# Redesigning a minibinder for a cadherin-like domain

The target is a cadherin-like domain-containing protein from Ponticaulis profundi.

Target sequence: APVAVADSYAVDEDGTLTVNATNGVLANDTDVEGDTLTASLVTDVSNGTLTFNADGSFTYTPDANFNGTDSFTYRVNDGNTVTVTLNVGAVNDAPTAVADGFTVSEDSGATTLDVLANDFDTEGDAITITSVTQPLGGTVTITNGGTDVSFTPDADFNGTTSFTYTVNGGDTATVMLTVTPVNDAPVGTDGS

Starting binder: DRFTQKMTISITRDENGKVKEASFSMEDTFDIKDPGMKKIIEARFKANQKSLEKLFDESIKAQ

Folding the sequences together gives this model.
Amino acid sequence: APVAVADSYAVDEDGTLTVNATNGVLANDTDVEGDTLTASLVTDVSNGTLTFNADGSFTYTPDANFNGTDSFTYRVNDGNTVTVTLNVGAVNDAPTAVADGFTVSEDSGATTLDVLANDFDTEGDAITITSVTQPLGGTVTITNGGTDVSFTPDADFNGTTSFTYTVNGGDTATVMLTVTPVNDAPVGTDGS
Amino acid sequence: DRFTQKMTISITRDENGKVKEASFSMEDTFDIKDPGMKKIIEARFKANQKSLEKLFDESIKAQ
Repeated sequence: APVAVADSYAVDEDGTLTVNATNGVLANDTDVEGDTLTASLVTDVSNGTLTFNADGSFTYTPDANFNGTDSFTYRVNDGNTVTVTLNVGAVNDAPTAVADGFTVSEDSGATTLDVLANDFDTEGDAITITSVTQPLGGTVTITNGGTDVSFTPDADFNGTTSFTYTVNGGDTATVMLTVTPVNDAPVGTDGS
Repeated sequence: DRFTQKMTISITRDENGKVKEASFSMEDTFDIKDPGMKKIIEARFKANQKSLEKLFDESIKAQ
């Protein structure tokens, strides 16, 4: 009886895996008795669409946005059930930038704002800031290799202002800034 | 999948710099096929909107 060997294949989450008969599940099999090898599906995939053929060829399309592992099982002639593992790699979708809000005091100097903390990429890929706009009442710069911004309020500015940032892939988010006044006794001011 | 949360704020001030009008709005979009993921993202965006709206209201009131 032929011996089936478990195989592993890879596909991107938005791709279709096409495996022809030459490279299919029967490709590693050797039949010392000379039998014709026929493959049959036993257990279907759970996270996609599989077309499985008797010659060991198959196509697999993952469900939309699925990444991780899927599997099916097959049998060669009347042999043991064998598992095929399908490794579905994440497509590098653009990250999602999410609105933020921060409060600083008017005399805080440069404050690091972790604008990426609530942002996400469903594939877990890195998110970087590629550009910022400038708010009224202060200056924003990109810092820490594109993972943070730094906000410095203008002298004597307080109130609400905003800026936008752009992440890799082009998504944008608005950051609301509240600059609180401080009750300092000014030195050299005439109180006007 | 594609999901966005866009915040818009607008503040107008009188000649003395005092707040005359202020507005806050959020626009969320969800193009998500997985119902479970959609529910999770919607909850996150709703909580974020609530937090930002509160911050905006408090900031405007202090001005």

Every structure and outcome here is a computed prediction, untested at the bench.

## Phenylalanine 3 to isoleucine

Phe3, in the binder's first strand, makes a backbone hydrogen bond to the target's Thr96 and rests against Thr96, Phe120 and Thr122. Does replacing it with isoleucine compromise predicted binding?

No, it's an improvement, and this mutant becomes the running best. Ile3 keeps the hydrogen bond but leans only on Phe120. A beta-branched residue may suit the strand, though the contacts alone don't explain the gain.

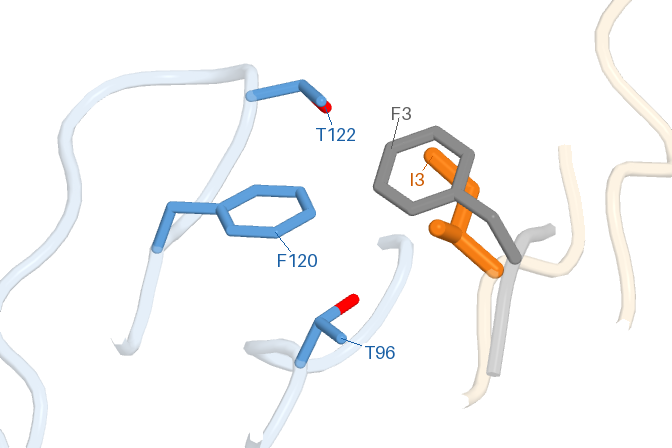
Phenylalanine 3 (gray) to isoleucine (orange), with target residues Thr96, Phe120 and Thr122 in blue. Throughout, dashed lines are the polar contacts of just the one model drawn; the text goes by what most predictions agree on, which may be fewer bonds.

## Aspartate 1 to threonine, arginine 44 to tyrosine

The binder's Asp1 forms a backbone hydrogen bond with the target's similarly charged Asp93, while Arg44, in the binder's helix, lies against target Phe120. Do threonine at 1 and tyrosine at 44 damage binding?

They do: predicted binding suffers badly, and both are dropped. The binder can no longer be placed reliably on the target, and either replacement could be responsible.

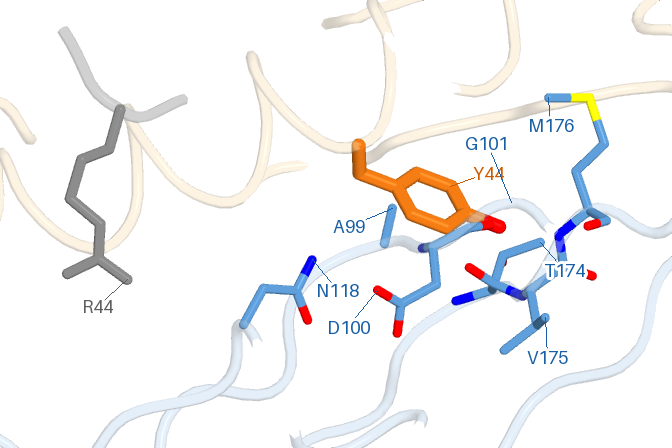
Arginine 44 to tyrosine, overlaid on the earlier pose near target residues including Ala99, Asp100 and Asn118.

## Glutamine 5 to alanine

The binder's Gln5 only grazes the target's Ala97, Val98 and Ala99. What does trimming it to alanine do to affinity?

Predicted affinity falls sharply, so glutamine stays. No dependable bound arrangement emerges, which such light contacts hardly explain. One possibility is that alanine, which favors helices, weakens the strand.

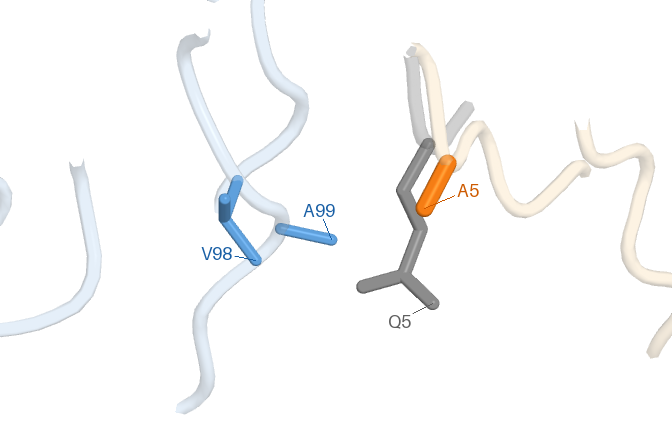
Glutamine 5 to alanine, overlaid on the earlier pose beside target Val98 and Ala99.

## Serine 59 to threonine

Ser59, late in the binder's helix, hydrogen bonds to the target's Thr160 and Thr178 and nestles against the latter. If the binder carried threonine here, would binding get stronger?

No, it is expected to weaken greatly, and serine is retained. The mutant's position on the target is uncertain. Threonine still offers a hydroxyl, so the trouble may be its extra methyl group, which could crowd the site or strain the helix.

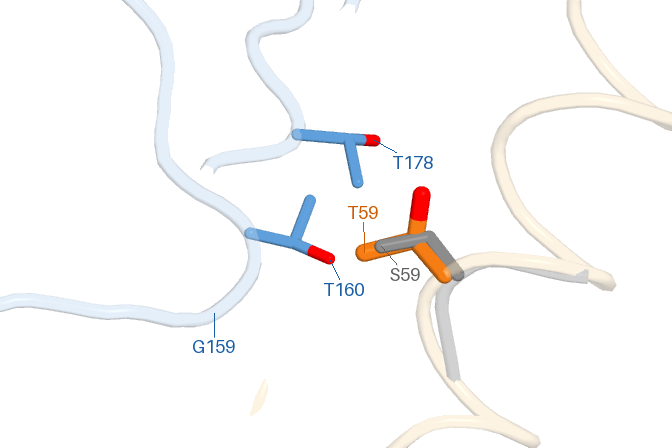
Serine 59 to threonine, overlaid on the earlier pose with target Gly159, Thr160 and Thr178.

## Arginine 44 to serine, asparagine 48 to arginine

On neighboring turns of the binder's helix, Arg44 touches target Phe120 and Asn48 hydrogen bonds to the backbone of target Ala99. Does a mutant with serine at 44 and arginine at 48 bind more tightly than the running best?

No, modelled binding is much weaker, with no convincing complex, and the pair is discarded. Serine may be too short to reach Phe120, or arginine too long to reproduce the backbone bond; this mutant can't separate the two.

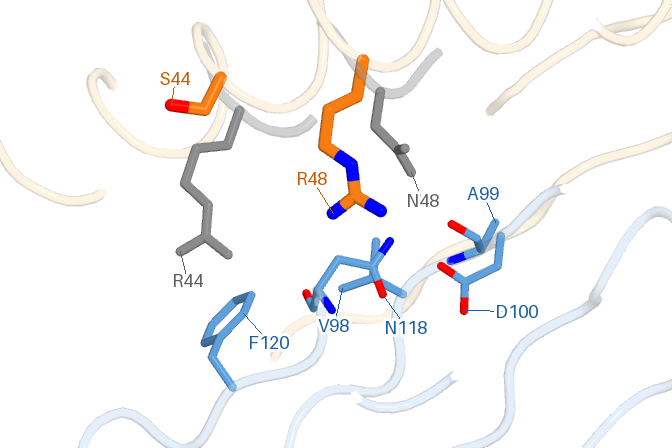
Arginine 44 to serine and asparagine 48 to arginine, overlaid on the earlier pose near target Ala99, Asn118 and Phe120.

## Aspartate 34 to asparagine, serine 59 to threonine

Asp34, in a binder loop, touches the target's Ala64, and binder Ser59 bonds to target Thr160 and Thr178. Does combining asparagine at 34 with threonine at 59 compromise binding?

Yes, severely, according to the prediction, so the running best stands. The binder again lacks a clear placement. Threonine 59 was harmful by itself and could account for this, so we learn little about asparagine 34 except that it offers no rescue.

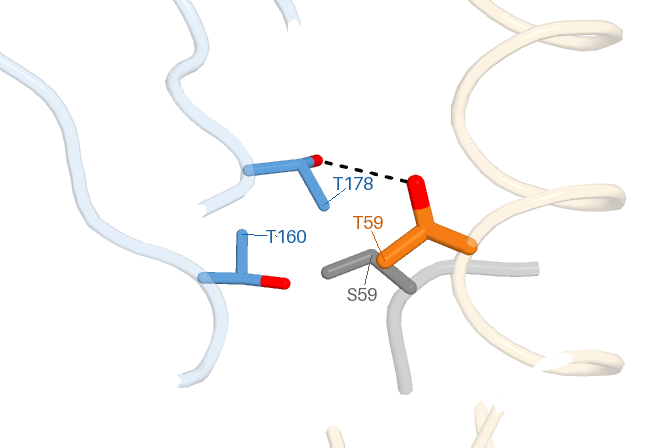
Serine 59 to threonine, with target Thr160 and Thr178.

## Phenylalanine 56 to tyrosine

In the running best, the helix residue Phe56 sits against the target's Thr160 and Met176. Does turning it into tyrosine damage binding?

It does: computed binding suffers heavily, and phenylalanine stays. There is no trustworthy structure to inspect, but the added hydroxyl may lack room or a hydrogen bonding partner near the greasy methionine.

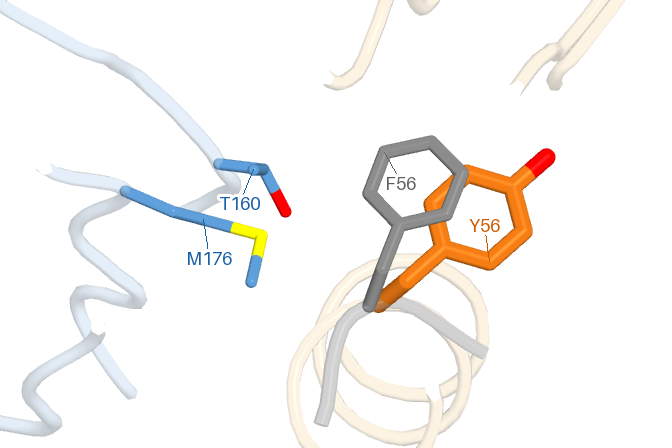
Phenylalanine 56 to tyrosine, overlaid on the earlier pose with target Thr160 and Met176.

## Aspartate 1 to asparagine, arginine 13 to isoleucine, phenylalanine 56 to leucine

The binder's Asp1 bonds to target Asp93, its Arg13 brushes target Gly159 and Thr160, and its Phe56 meets target Thr160 and Met176. How do asparagine, isoleucine and leucine, respectively, affect affinity?

Predicted affinity drops steeply, and none is kept. The mutant has no well-defined binding mode. Losing either charge or the aromatic ring could matter, but their effects are entangled.

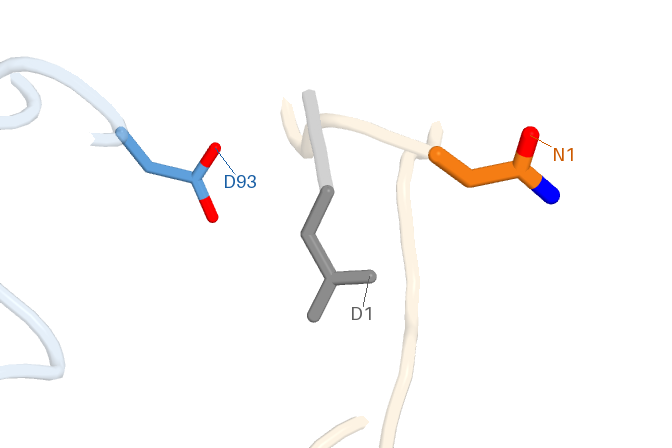
Aspartate 1 to asparagine, overlaid on the earlier pose beside target Asp93.

## Isoleucine 11 to leucine

Ile11, on the binder's first strand, presses against the target's Thr160. Would binding get stronger with leucine there?

No, it is predicted to become far weaker, so isoleucine remains. The complex is too uncertain to show new contacts. Since the two residues are isomers, shape is the likely issue: branching next to the backbone may support both the strand and the fit against Thr160.

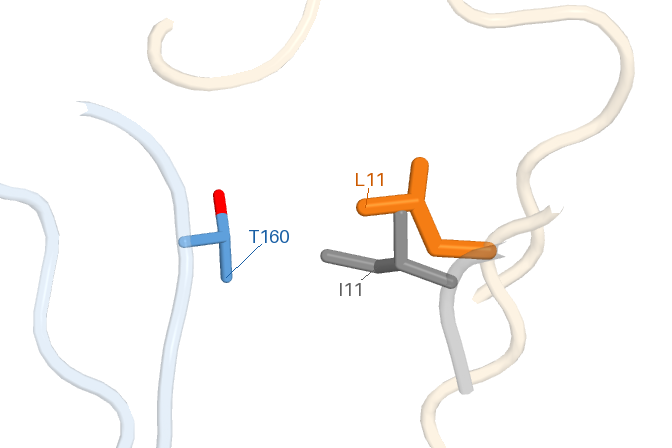
Isoleucine 11 to leucine, with target Thr160.

## Isoleucine 32 to threonine, proline 35 to lysine

Neither Ile32, in a binder loop, nor Pro35, early in the helix, has a lasting contact with the target. Does a mutant with threonine at 32 and lysine at 35 bind more tightly?

Yes, it is predicted to, and it becomes the running best. The new residues make no consistent target contact either, and binder Phe56 loses touch with target Thr160, so the interface offers no explanation. The more polar pair may benefit the binder's own fold or surface.

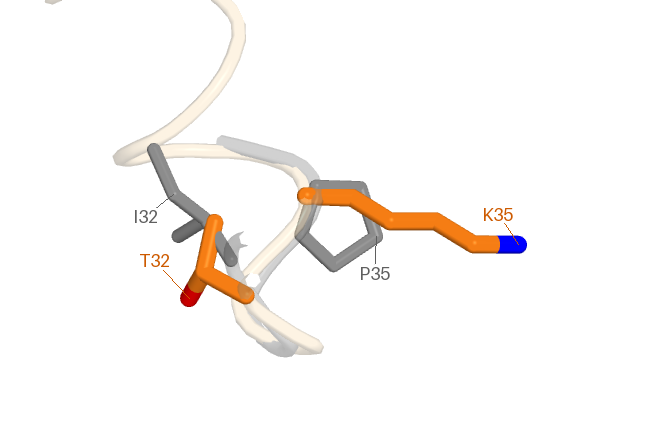
Isoleucine 32 to threonine and proline 35 to lysine, with the old binder overlaid on the new pose and no target residue near enough to draw.

## Leucine 52 to methionine, leucine 55 to proline

In the binder's helix, Leu52 covers the target's Ala99, Asp100 and Met176, and Leu55 covers its Gly101 and Met176. Do methionine at 52 and proline at 55 compromise binding?

Yes, modelled binding is far worse, and both leucines stay. Met52 touches Asp100 and Gly101, while Pro55 merely skims target Thr103 and Thr178, so neither reaches Met176. Binder Phe24 now meets that methionine, but other contacts vanish, including a hydrogen bond from binder Lys6 to target Thr172. Proline plausibly distorts the helix, although its effect isn't isolated.

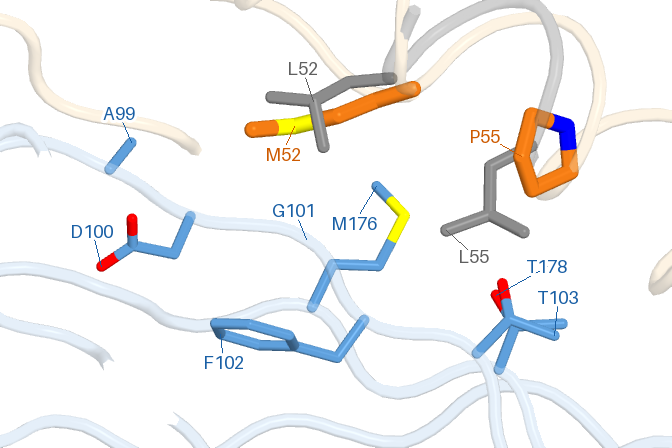
Leucine 52 to methionine and leucine 55 to proline, with target Ala99 through Thr103, Met176 and Thr178.

## Isoleucine 41 to leucine, serine 51 to tryptophan, glutamine 63 to glutamate

The binder's Ile41 rests on target Phe120, and its Ser51 has no regular partner on the target. Its terminal Gln63 touches target Gly159 and hydrogen bonds to Thr160. Do leucine at 41, tryptophan at 51 and glutamate at 63 damage binding?

They don't; predicted binding improves, and all three join the running best. Leu41 keeps the Phe120 contact, Trp51 lies across target Asp100 and Gly101, and Glu63 adds a bond to Thr160's backbone while preserving the old contacts. Binder Phe56 and Ile60 also settle against Thr160.

Glycine leaves room for a broad ring, and a carboxylate is a good hydrogen bond acceptor. Both features may help, but no single replacement can take the credit.

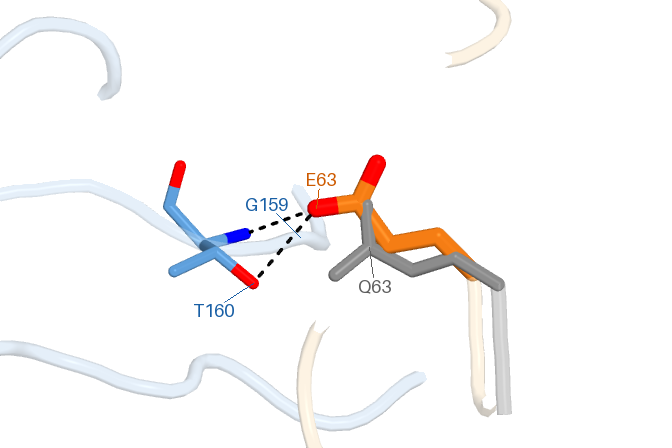
Glutamine 63 to glutamate, with target Gly159 and Thr160.

## Isoleucine 3 to tyrosine

In the running best, Ile3 now holds only its backbone hydrogen bond to the target's Thr96. What effect does tyrosine have on affinity?

There is no discernible change in predicted affinity, so isoleucine stays. Tyr3 keeps the bond and reaches target Phe120 and Thr122, much as the original phenylalanine did. Across all three residues, the extra aromatic contact seems to bring no net benefit.

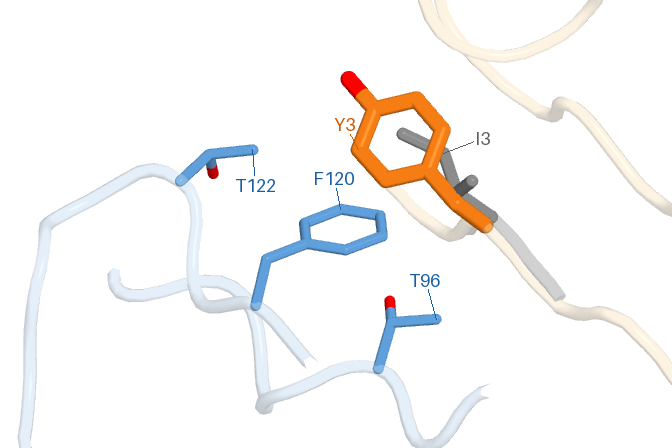
Isoleucine 3 to tyrosine, with target Thr96, Phe120 and Thr122.

## Lysine 6 to arginine

Lys6, on the binder's first strand, forms a salt bridge with the target's Asp171 and hydrogen bonds to the backbone and side chain of Thr172. If it became arginine, would binding get stronger?

No, computed binding weakens dramatically, and lysine is kept. The mutant doesn't dock convincingly. Positive charge alone appears insufficient, perhaps because arginine's broad, flat tip can't fit where lysine's compact amine does.

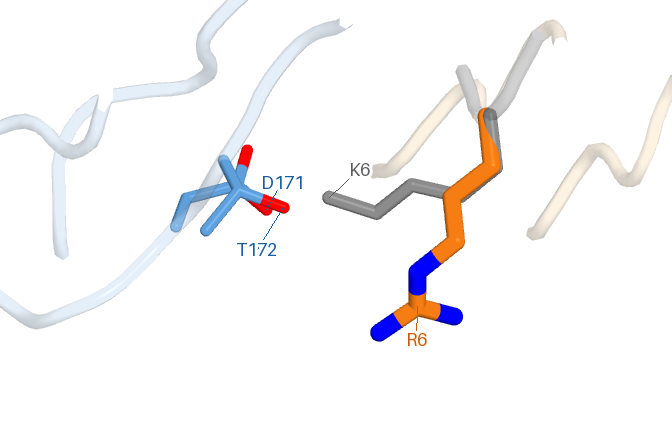
Lysine 6 to arginine, overlaid on the earlier pose with target Asp171 and Thr172.

## Aspartate 1 to glutamine

The binder's Asp1 touches target Asp93 and makes a backbone hydrogen bond to it, while sitting near the negative charges of both that residue and target Asp14. Does a mutant with neutral glutamine bind more tightly?

No, predicted binding is much weaker, and aspartate stays. No reliable complex emerges, although removing a like charge might seem helpful. Every mutant that replaces Asp1 fares poorly, and this one isolates the position, but the contacts don't reveal why.

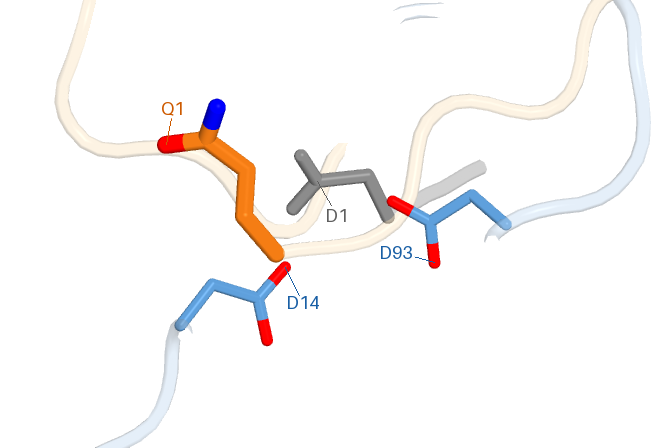
Aspartate 1 to glutamine, overlaid on the earlier pose with target Asp14 and Asp93.

## The resulting design

The best design overall carries Ile3, Thr32, Lys35, Leu41, Trp51 and Glu63. It is predicted to bind far better than the starting binder, and its interface is modelled with confidence.

Final binder: DRITQKMTISITRDENGKVKEASFSMEDTFDTKDKGMKKILEARFKANQKWLEKLFDESIKAE

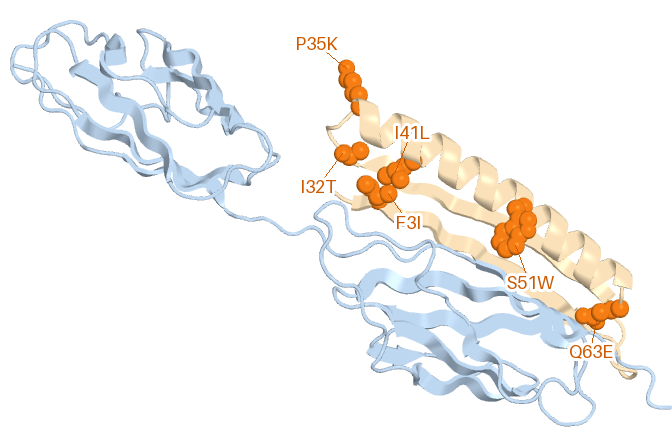
The whole final complex, with the target in pale blue, the binder in pale orange and side chains that differ from the start as orange spheres.

## What this target wants from a binder

The predictions favor a strand and a helix working together. The binder's strand makes backbone hydrogen bonds from position 3 to target Thr96 and from Met7 to target Thr174. It does best with lysine at 6 facing target Asp171 and Thr172, and isoleucine at 11 against target Thr160. Position 3 accepts isoleucine or tyrosine, while Asp1 and Gln5 matter more than their contacts suggest.

Along the helix, the favored design puts Leu41, Arg44 and Phe45 against target Phe120, and the hydrophobic Leu52, Leu55 and Phe56 around target Met176. Short polar side chains supply hydrogen bonds, from Asn48 to the backbone of target Ala99 and from Ser59 to target Thr160 and Thr178. Leu41, Trp51 and Glu63 are favored as a group, as are Thr32 and Lys35 away from the interface.

The predictions argue against threonine at 59, tyrosine at 56, leucine at 11 and arginine at 6, and probably against proline in the middle of the helix. On this surface, even a chemically similar replacement can be costly.